Researcher: The target is a Spo0E family aspartyl-phosphate phosphatase from Paenibacillaceae. Its site is mostly helical, with hydrophobic side chains bordered by charged and polar ones.

Target sequence: MIPLLAVLEEEKQKLNELGRRSLEQGIPLFQNDALQAQSRKVDELIVRLQREAELEKEPNKLTIKGR

Starting minibinder, 84 residues: NKQLSPDQMIALVRAMRVAKRIKKRKEEEEEGEEEEEEEEEERAFLRTVLKEATRAVEDEEEEYSEEALDAFREVIRIISKALA

Folding the sequences together gives this model.
């Protein structure tokens, strides 16, 4: 019920804000731990979203490998 | 001047993480057949990001902000080391 897509969009915006602040402060993106953690969080949500979409609809989605 | 979009930021940061993982594998020589297939996909992704980032830095018509250019330069440096 709670749309995973809405959560993903919110977390993408947070990632973008962290990245912009890092650049403004002169902190390399690669060395910004908070940004890297947020990036992993966003990636996990993308994987979850793709997995759920594969089960319900949408052609040309990646198939879960193994199992 | 153009700023990075959220999707661009996501891709650049992911590329940095992927590049770090590949570089670490090379230093530890932990490659197997299944890892070679996954690594080829990762390398293809990195080449795509490298190509796009290089174009963004070198093409004056793009008019990216200096902050965005710094991000592209950072990812170019990291990817180049990983793929070398």
């Amino acid at each position: 019920m709670i749309p995973l897509l809405a959560v993903l969009e919110e977390e993408k915006q947070k990632l973008n804000e962290l990245g912009r602040r890092s650049l403004e402060q002169g902190i390399p993106l690669f060395q910004n731990d908070a940004l890297q953690a947020q990036s992993r969080k966003v990636d996990e949500l993308i994987v979850r979203l793709q997995r759920e979409a594969e089960l319900e609809k949408e052609p040309n989605k990646l198939t879960i490998k193994g199992r | 001047n153009k700023q990075l979009s959220p999707d661009q930021m996501i891709a650049l940061v992911r590329a940095m993480r992927v590049a770090k993982r590949i570089k670490k594998r090379k230093e530890e020589e932990e490659e197997g057949e299944e890892e070679e297939e996954e690594e080829e996909e990762e390398r293809a992704f990195l080449r795509t990001v490298l190509k796009e980032a290089t174009r963004a830095v070198e093409d004056e018509e793009e008019e990216y902000s200096e902050e965005a250019l710094d991000a592209f330069r950072e990812v170019i440096r990291i990817i180049s080391k990983a793929l070398a």

Modeller: The binder meets it mainly through helices 1 and 3. Structures and binding changes alike are computed, not measured, with each outcome reflecting how a prediction model scores the interface.

Researcher: Binder Val13, in helix 1, rests against target Leu35 and Ser39. What does Val13His do?

Modeller: Predicted affinity falls sharply, and no reliable pose emerges. The polar ring may be too bulky here.

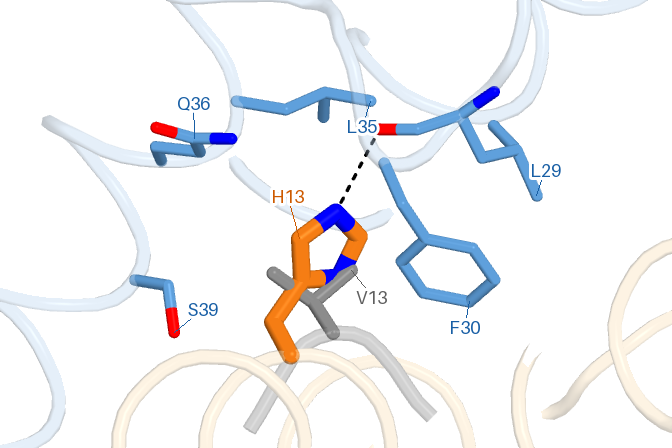
Val13His near target Leu35 and Ser39, with the old side chain gray, the new one orange and target residues blue. Each close-up shows one of several predicted models, with close polar atoms joined by dashes; a bond that most other predictions lack is treated as absent in the text.

Researcher: And Val13Gln, replacing the same valine?

Modeller: The modelled interaction gets much weaker. Glutamine still reaches target Leu35 and Ser39, suggesting that this spot needs a compact, nonpolar group.

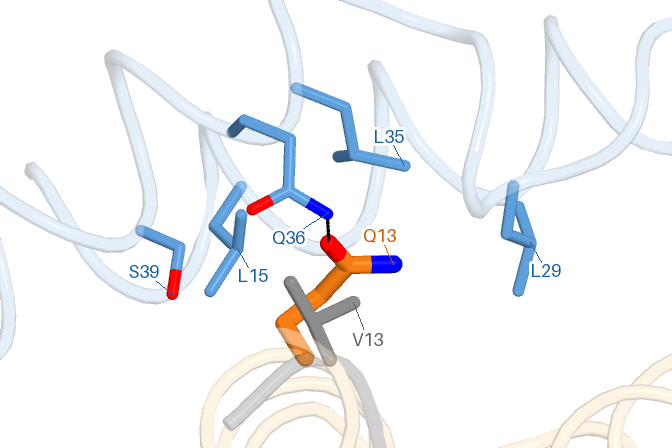
Val13Gln beside target Leu35 and Ser39.

Researcher: Consider Leu4Arg+Val13Thr+Glu67Met. Besides the valine, it changes loop residue Leu4, which grazes target Asn16 and Leu23, and helix 3's Glu67, against target Leu23 and Glu24.

Modeller: This mutant is far inferior by the score and cannot be placed confidently. Losing Val13 is a plausible cause, but is not isolated.

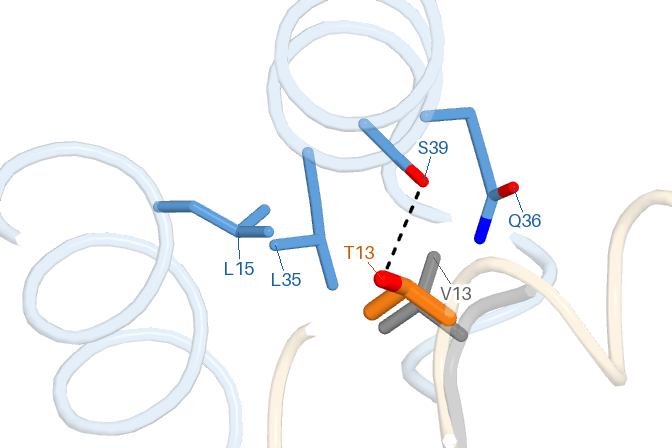
Val13Thr with target Leu15, Leu35 and Ser39.

Researcher: Arg14 in helix 1 forms a salt bridge with target Asp43. How does Arg14Asn fare?

Modeller: Predicted affinity is much lower. Asparagine hydrogen-bonds to target Ser39 instead, apparently a poor substitute for a long, positive side chain near the aspartate.

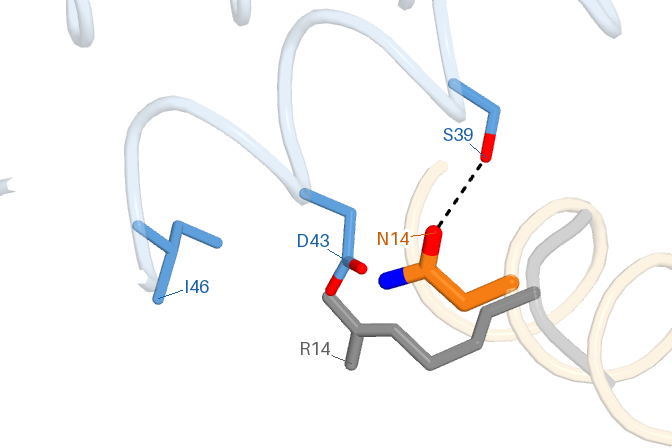
Arg14Asn near target Ser39 and Asp43.

Researcher: What about Met9Gln? That helix 1 methionine lies against target Leu15 and Gly19.

Modeller: Predicted affinity drops steeply, leaving no dependable pose. An amide probably suits this nonpolar surface poorly, since burying it costs hydrogen bonds to water.

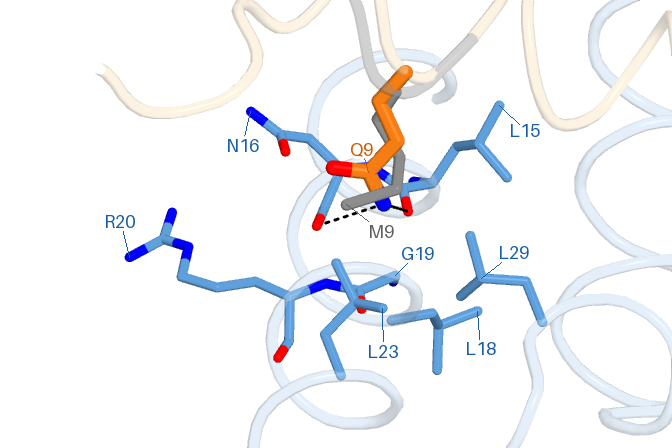
Met9Gln beside target Leu15 and Gly19.

Researcher: In helix 1, Pro6 touches target Asn16, and Met16 touches target Leu29 and Phe30. What of Pro6Phe+Met16Trp+Glu67Ser, which also removes the acid near target Glu24?

Modeller: The modelled interaction is far weaker. Phenylalanine spans target Lys12, Gln13 and Asn16, tryptophan meets Phe30 and Gln36 but not Leu29, and serine keeps Leu23. The large rings may shift the fit, though no edit can be singled out.

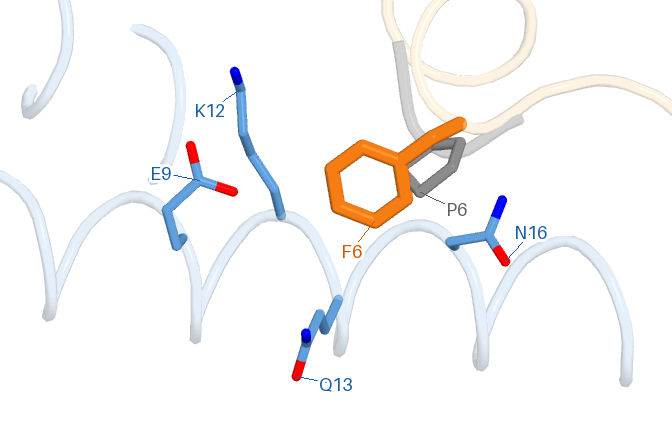
Pro6Phe with target Lys12, Gln13 and Asn16.

Researcher: Binder Leu4 only brushes target Asn16 and Leu23. What happens with Leu4Ala alone?

Modeller: Predicted affinity falls. The alanine's backbone hydrogen-bonds to target Asn16, and the contacts do not explain the decline.

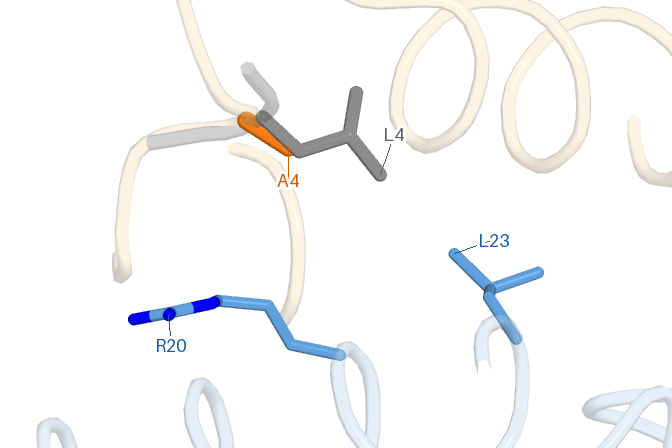
Leu4Ala near target Arg20 and Leu23.

Researcher: Take Ser5Leu+Met9Thr+Arg17Ile. Loop residue Ser5 skims target Asn16, and Met9 covers target Leu15 and Gly19. Helix 1's Arg17 hydrogen-bonds to target Ser39, lies along Arg40 and pairs with Asp43.

Modeller: By the score it is greatly inferior, with no trustworthy placement. Isoleucine cannot make arginine's polar bonds, and threonine lacks methionine's reach, so either might contribute.

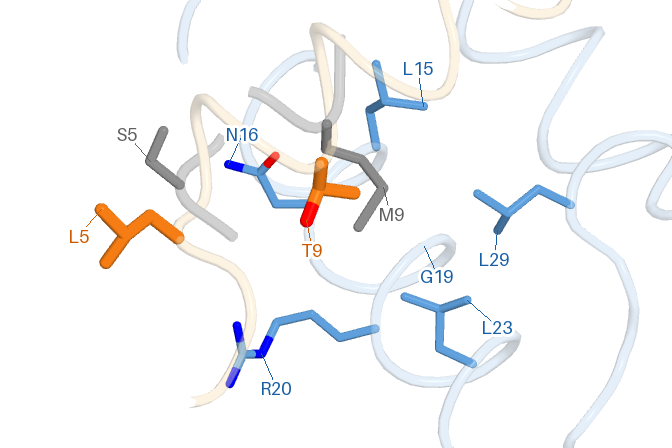
Met9Thr and Ser5Leu with target Leu15, Asn16 and Gly19.

Researcher: Ser5Val+Met9Leu+Glu67Thr changes that serine and methionine differently, along with the glutamate against target Leu23 and Glu24. What follows?

Modeller: Predicted affinity is lower. Valine makes no lasting contact, leucine meets target Asn16 and Gly19 but not Leu15, and threonine hardly reaches Leu23. Binder Arg17 also loses its hydrogen bond to target Ser39. Branched leucine may fit less well than methionine, but the effects are entangled.

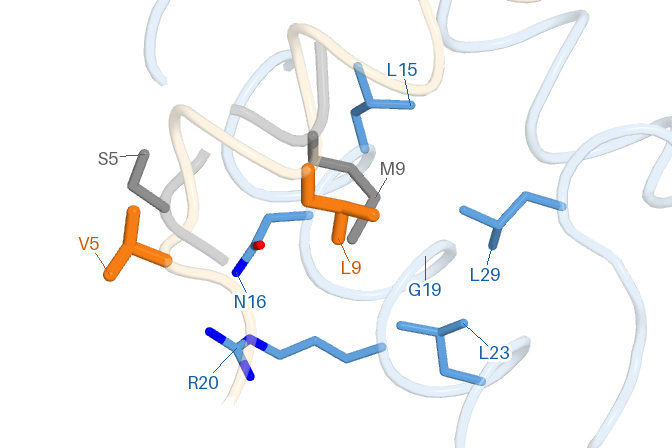
Met9Leu and Ser5Val near target Leu15, Asn16 and Gly19.

Researcher: And Leu4Gln+Arg17Tyr+Ile78Val? It alters the lightly touching loop leucine, the arginine paired with target Asp43, and helix 3's Ile78, against target Phe30.

Modeller: The modelled interaction weakens greatly, and the pose is uncertain. Losing the arginine's charge may matter, though again other edits accompany it.

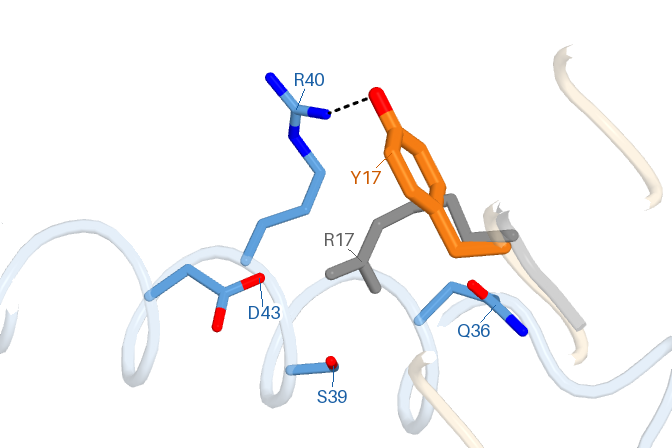
Arg17Tyr with target Ser39, Arg40 and Asp43.

Researcher: Glu38 in helix 2 has no consistent target contact. What does Glu38Asp do?

Modeller: Predicted affinity is essentially unchanged. Aspartate keeps the charge and likewise finds no steady partner, which probably explains it. The starting design remains the parent sequence.

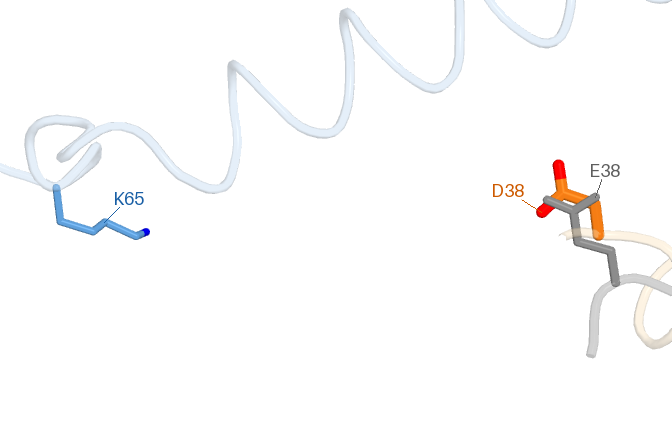
Glu38Asp with target Lys65.

Researcher: How about Ile78Met, where the isoleucine leans on target Phe30?

Modeller: Predicted affinity rises, and this becomes the parent sequence. Methionine touches the same ring, and its flexible, sulfur-containing chain may settle against it more closely. A hydrogen bond from binder Gln3 to target Arg20 disappears, so it seems dispensable.

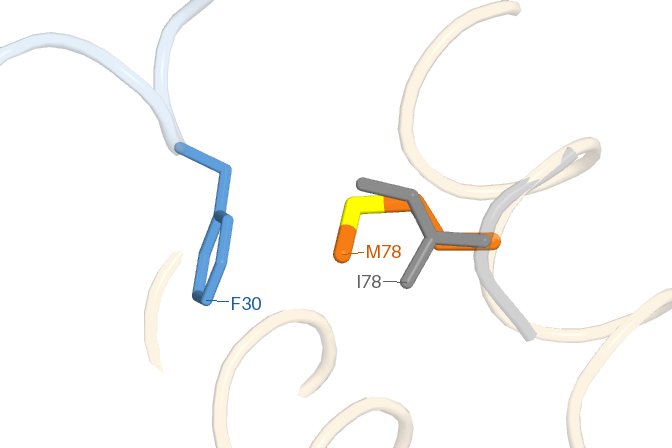
Ile78Met beside target Phe30.

Researcher: Ile10 in helix 1 contacts target Lys12, Leu15 and Val42. What comes of Ile10Thr?

Modeller: The modelled interaction gets stronger, so Thr10 joins Met78 in the parent sequence. Threonine retains only target Leu15, while binder Val13 leaves target Leu35 and binder Arg14 loses its salt bridge. A smaller, more polar residue may suit the charged surroundings, but the contacts do not account for the gain.

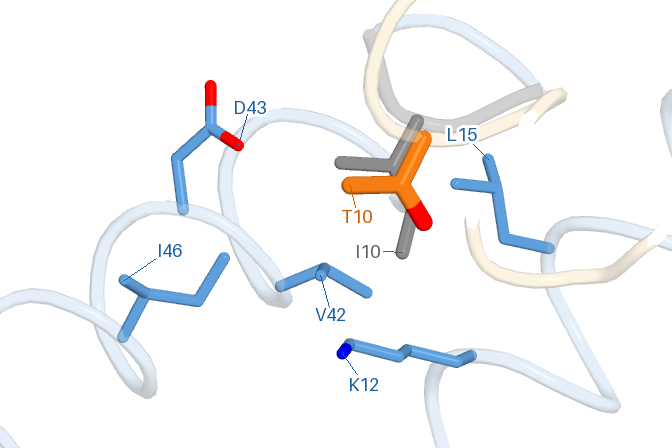
Ile10Thr among target Lys12, Leu15 and Val42.

Researcher: What about Lys20Ala+Glu67Asn+Glu74Gln? Helix 1's Lys20 touches target Phe30. In helix 3, Glu67 adjoins target Glu24, while Glu74 rests on target Pro28 and Leu29 and hydrogen-bonds to the backbone of Leu29 and Phe30.

Modeller: It is superior by the score, and all three edits carry forward. Alanine still touches target Phe30, glutamine keeps the Leu29 backbone bond, and asparagine meets target Leu23, as does binder Asp70. Removing negative charge near target Glu24 may ease repulsion, but the credit cannot be divided.

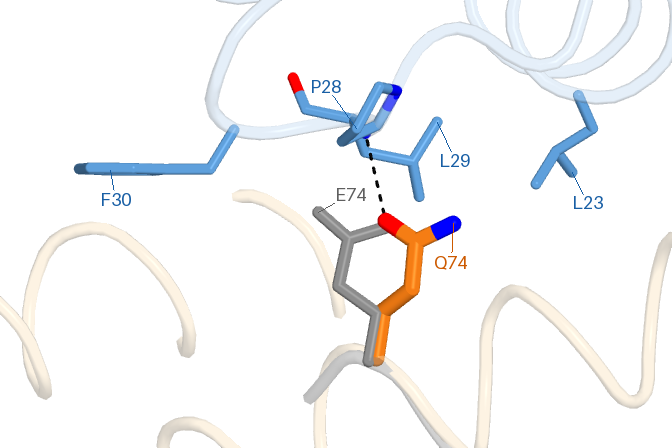
Glu74Gln with target Pro28, Leu29 and Phe30.

Researcher: Ala71 in helix 3 sits against target Leu23. How does Ala71Ile compare with this parent sequence?

Modeller: Predicted affinity is far lower. Isoleucine reaches target Leu23 and Leu29, but binder Gln74 loses its backbone hydrogen bond, and binder Thr10 and Asp70 lose their packing. The added bulk probably pushes neighbouring contacts apart.

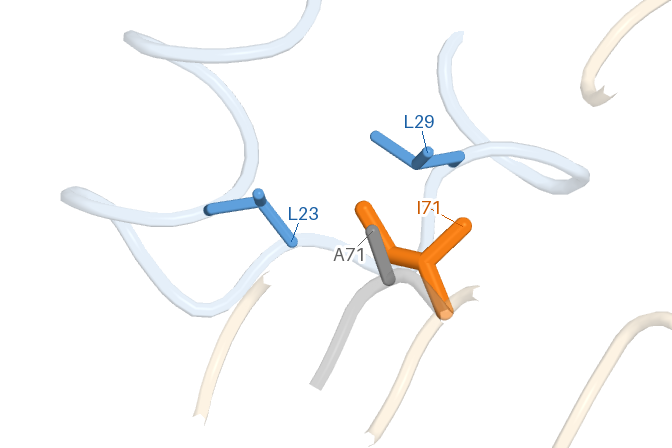
Ala71Ile beside target Leu23 and Leu29.

Researcher: And Met16Leu, where the methionine covers target Leu29 and Phe30?

Modeller: The modelled interaction holds about level, so the parent sequence keeps methionine. Leucine covers the same residues, suggesting that either aliphatic chain serves. Binder Arg14 regains its salt bridge without evident net benefit.

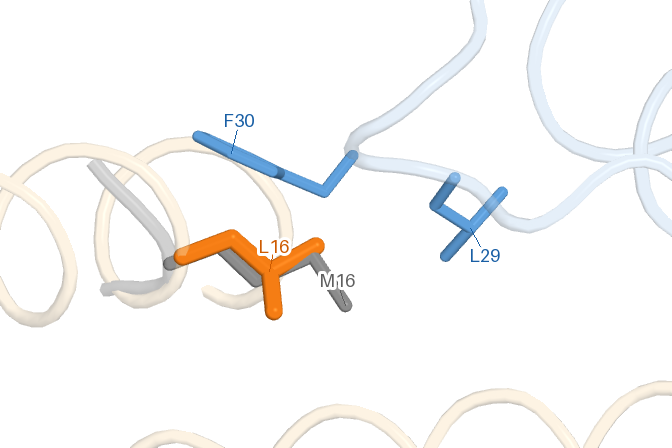
Met16Leu near target Leu29 and Phe30.

Researcher: Thr10Phe+Val13His+Arg17Leu replaces the threonine on target Leu15, the valine on Ser39 and the arginine bonded to Ser39 and Asp43. What is the result?

Modeller: Predicted affinity falls a long way, and no convincing pose appears. Val13His alone is very damaging in the starting design and may suffice here, although added bulk and lost charge could contribute.

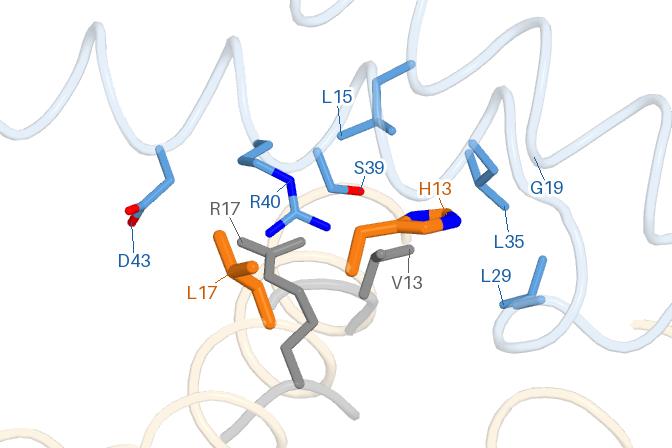
Arg17Leu and Val13His with target Leu35, Ser39 and Asp43.

Researcher: Consider Pro6Ala+Asp7Ile+Asn67Glu. Binder Pro6 now touches target Lys12, Gln13 and Asn16. Its neighbour Asp7 forms a salt bridge with target Lys12 near Glu9, and binder Asn67 touches target Leu23.

Modeller: This mutant is inferior by the score. Alanine loses target Gln13, isoleucine finds no stable partner, and glutamate puts negative charge back beside target Glu24. Poorer charge matching is a reasonable guess, without isolating any edit.

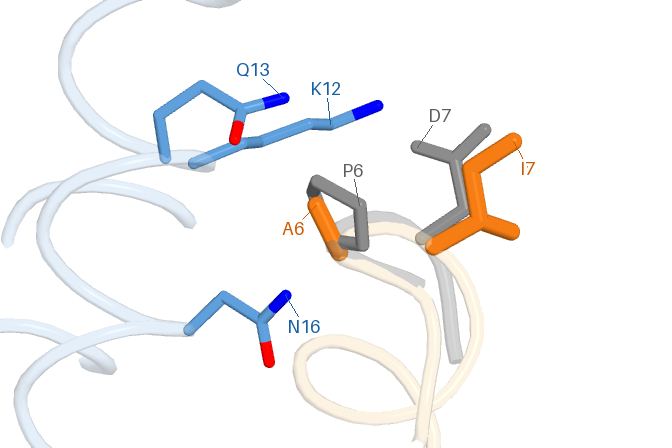
Pro6Ala and Asp7Ile near target Lys12, Gln13 and Asn16.

Researcher: Which design is best overall?

Modeller: The one carrying Ile10Thr+Lys20Ala+Glu67Asn+Glu74Gln+Ile78Met. Its predicted affinity is far higher than the starting design's, and its interface is confidently modelled.

Final sequence: NKQLSPDQMTALVRAMRVAARIKKRKEEEEEGEEEEEEEEEERAFLRTVLKEATRAVEDEEEEYSENALDAFRQVIRMISKALA

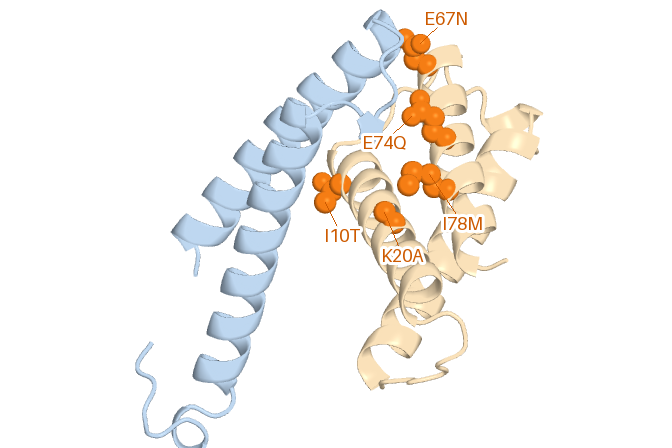
The whole final complex, with the target pale blue, the binder pale orange and side chains that differ from the start as orange spheres.

Researcher: What does this target want from a binder?

Modeller: On helix 1, the predictions favor flexible, nonpolar Met9 over target Leu15 and Gly19, compact Val13 against target Ser39, and Arg14 near target Asp43, even without a constant salt bridge. Binder Arg17 and Asp7, paired with target Asp43 and Lys12, also look worth keeping, though that evidence comes from combined edits. Position 10 prefers threonine to isoleucine.

Around target Phe30, they favor methionine at binder position 78 and accept methionine or leucine at 16. Binder Ala20, Asn67 and Gln74 are favored as an uncharged set, and position 71 does better small. They argue against larger polar residues at 13, glutamine at 9 and extra bulk at 71, and they reward fit more than added contacts.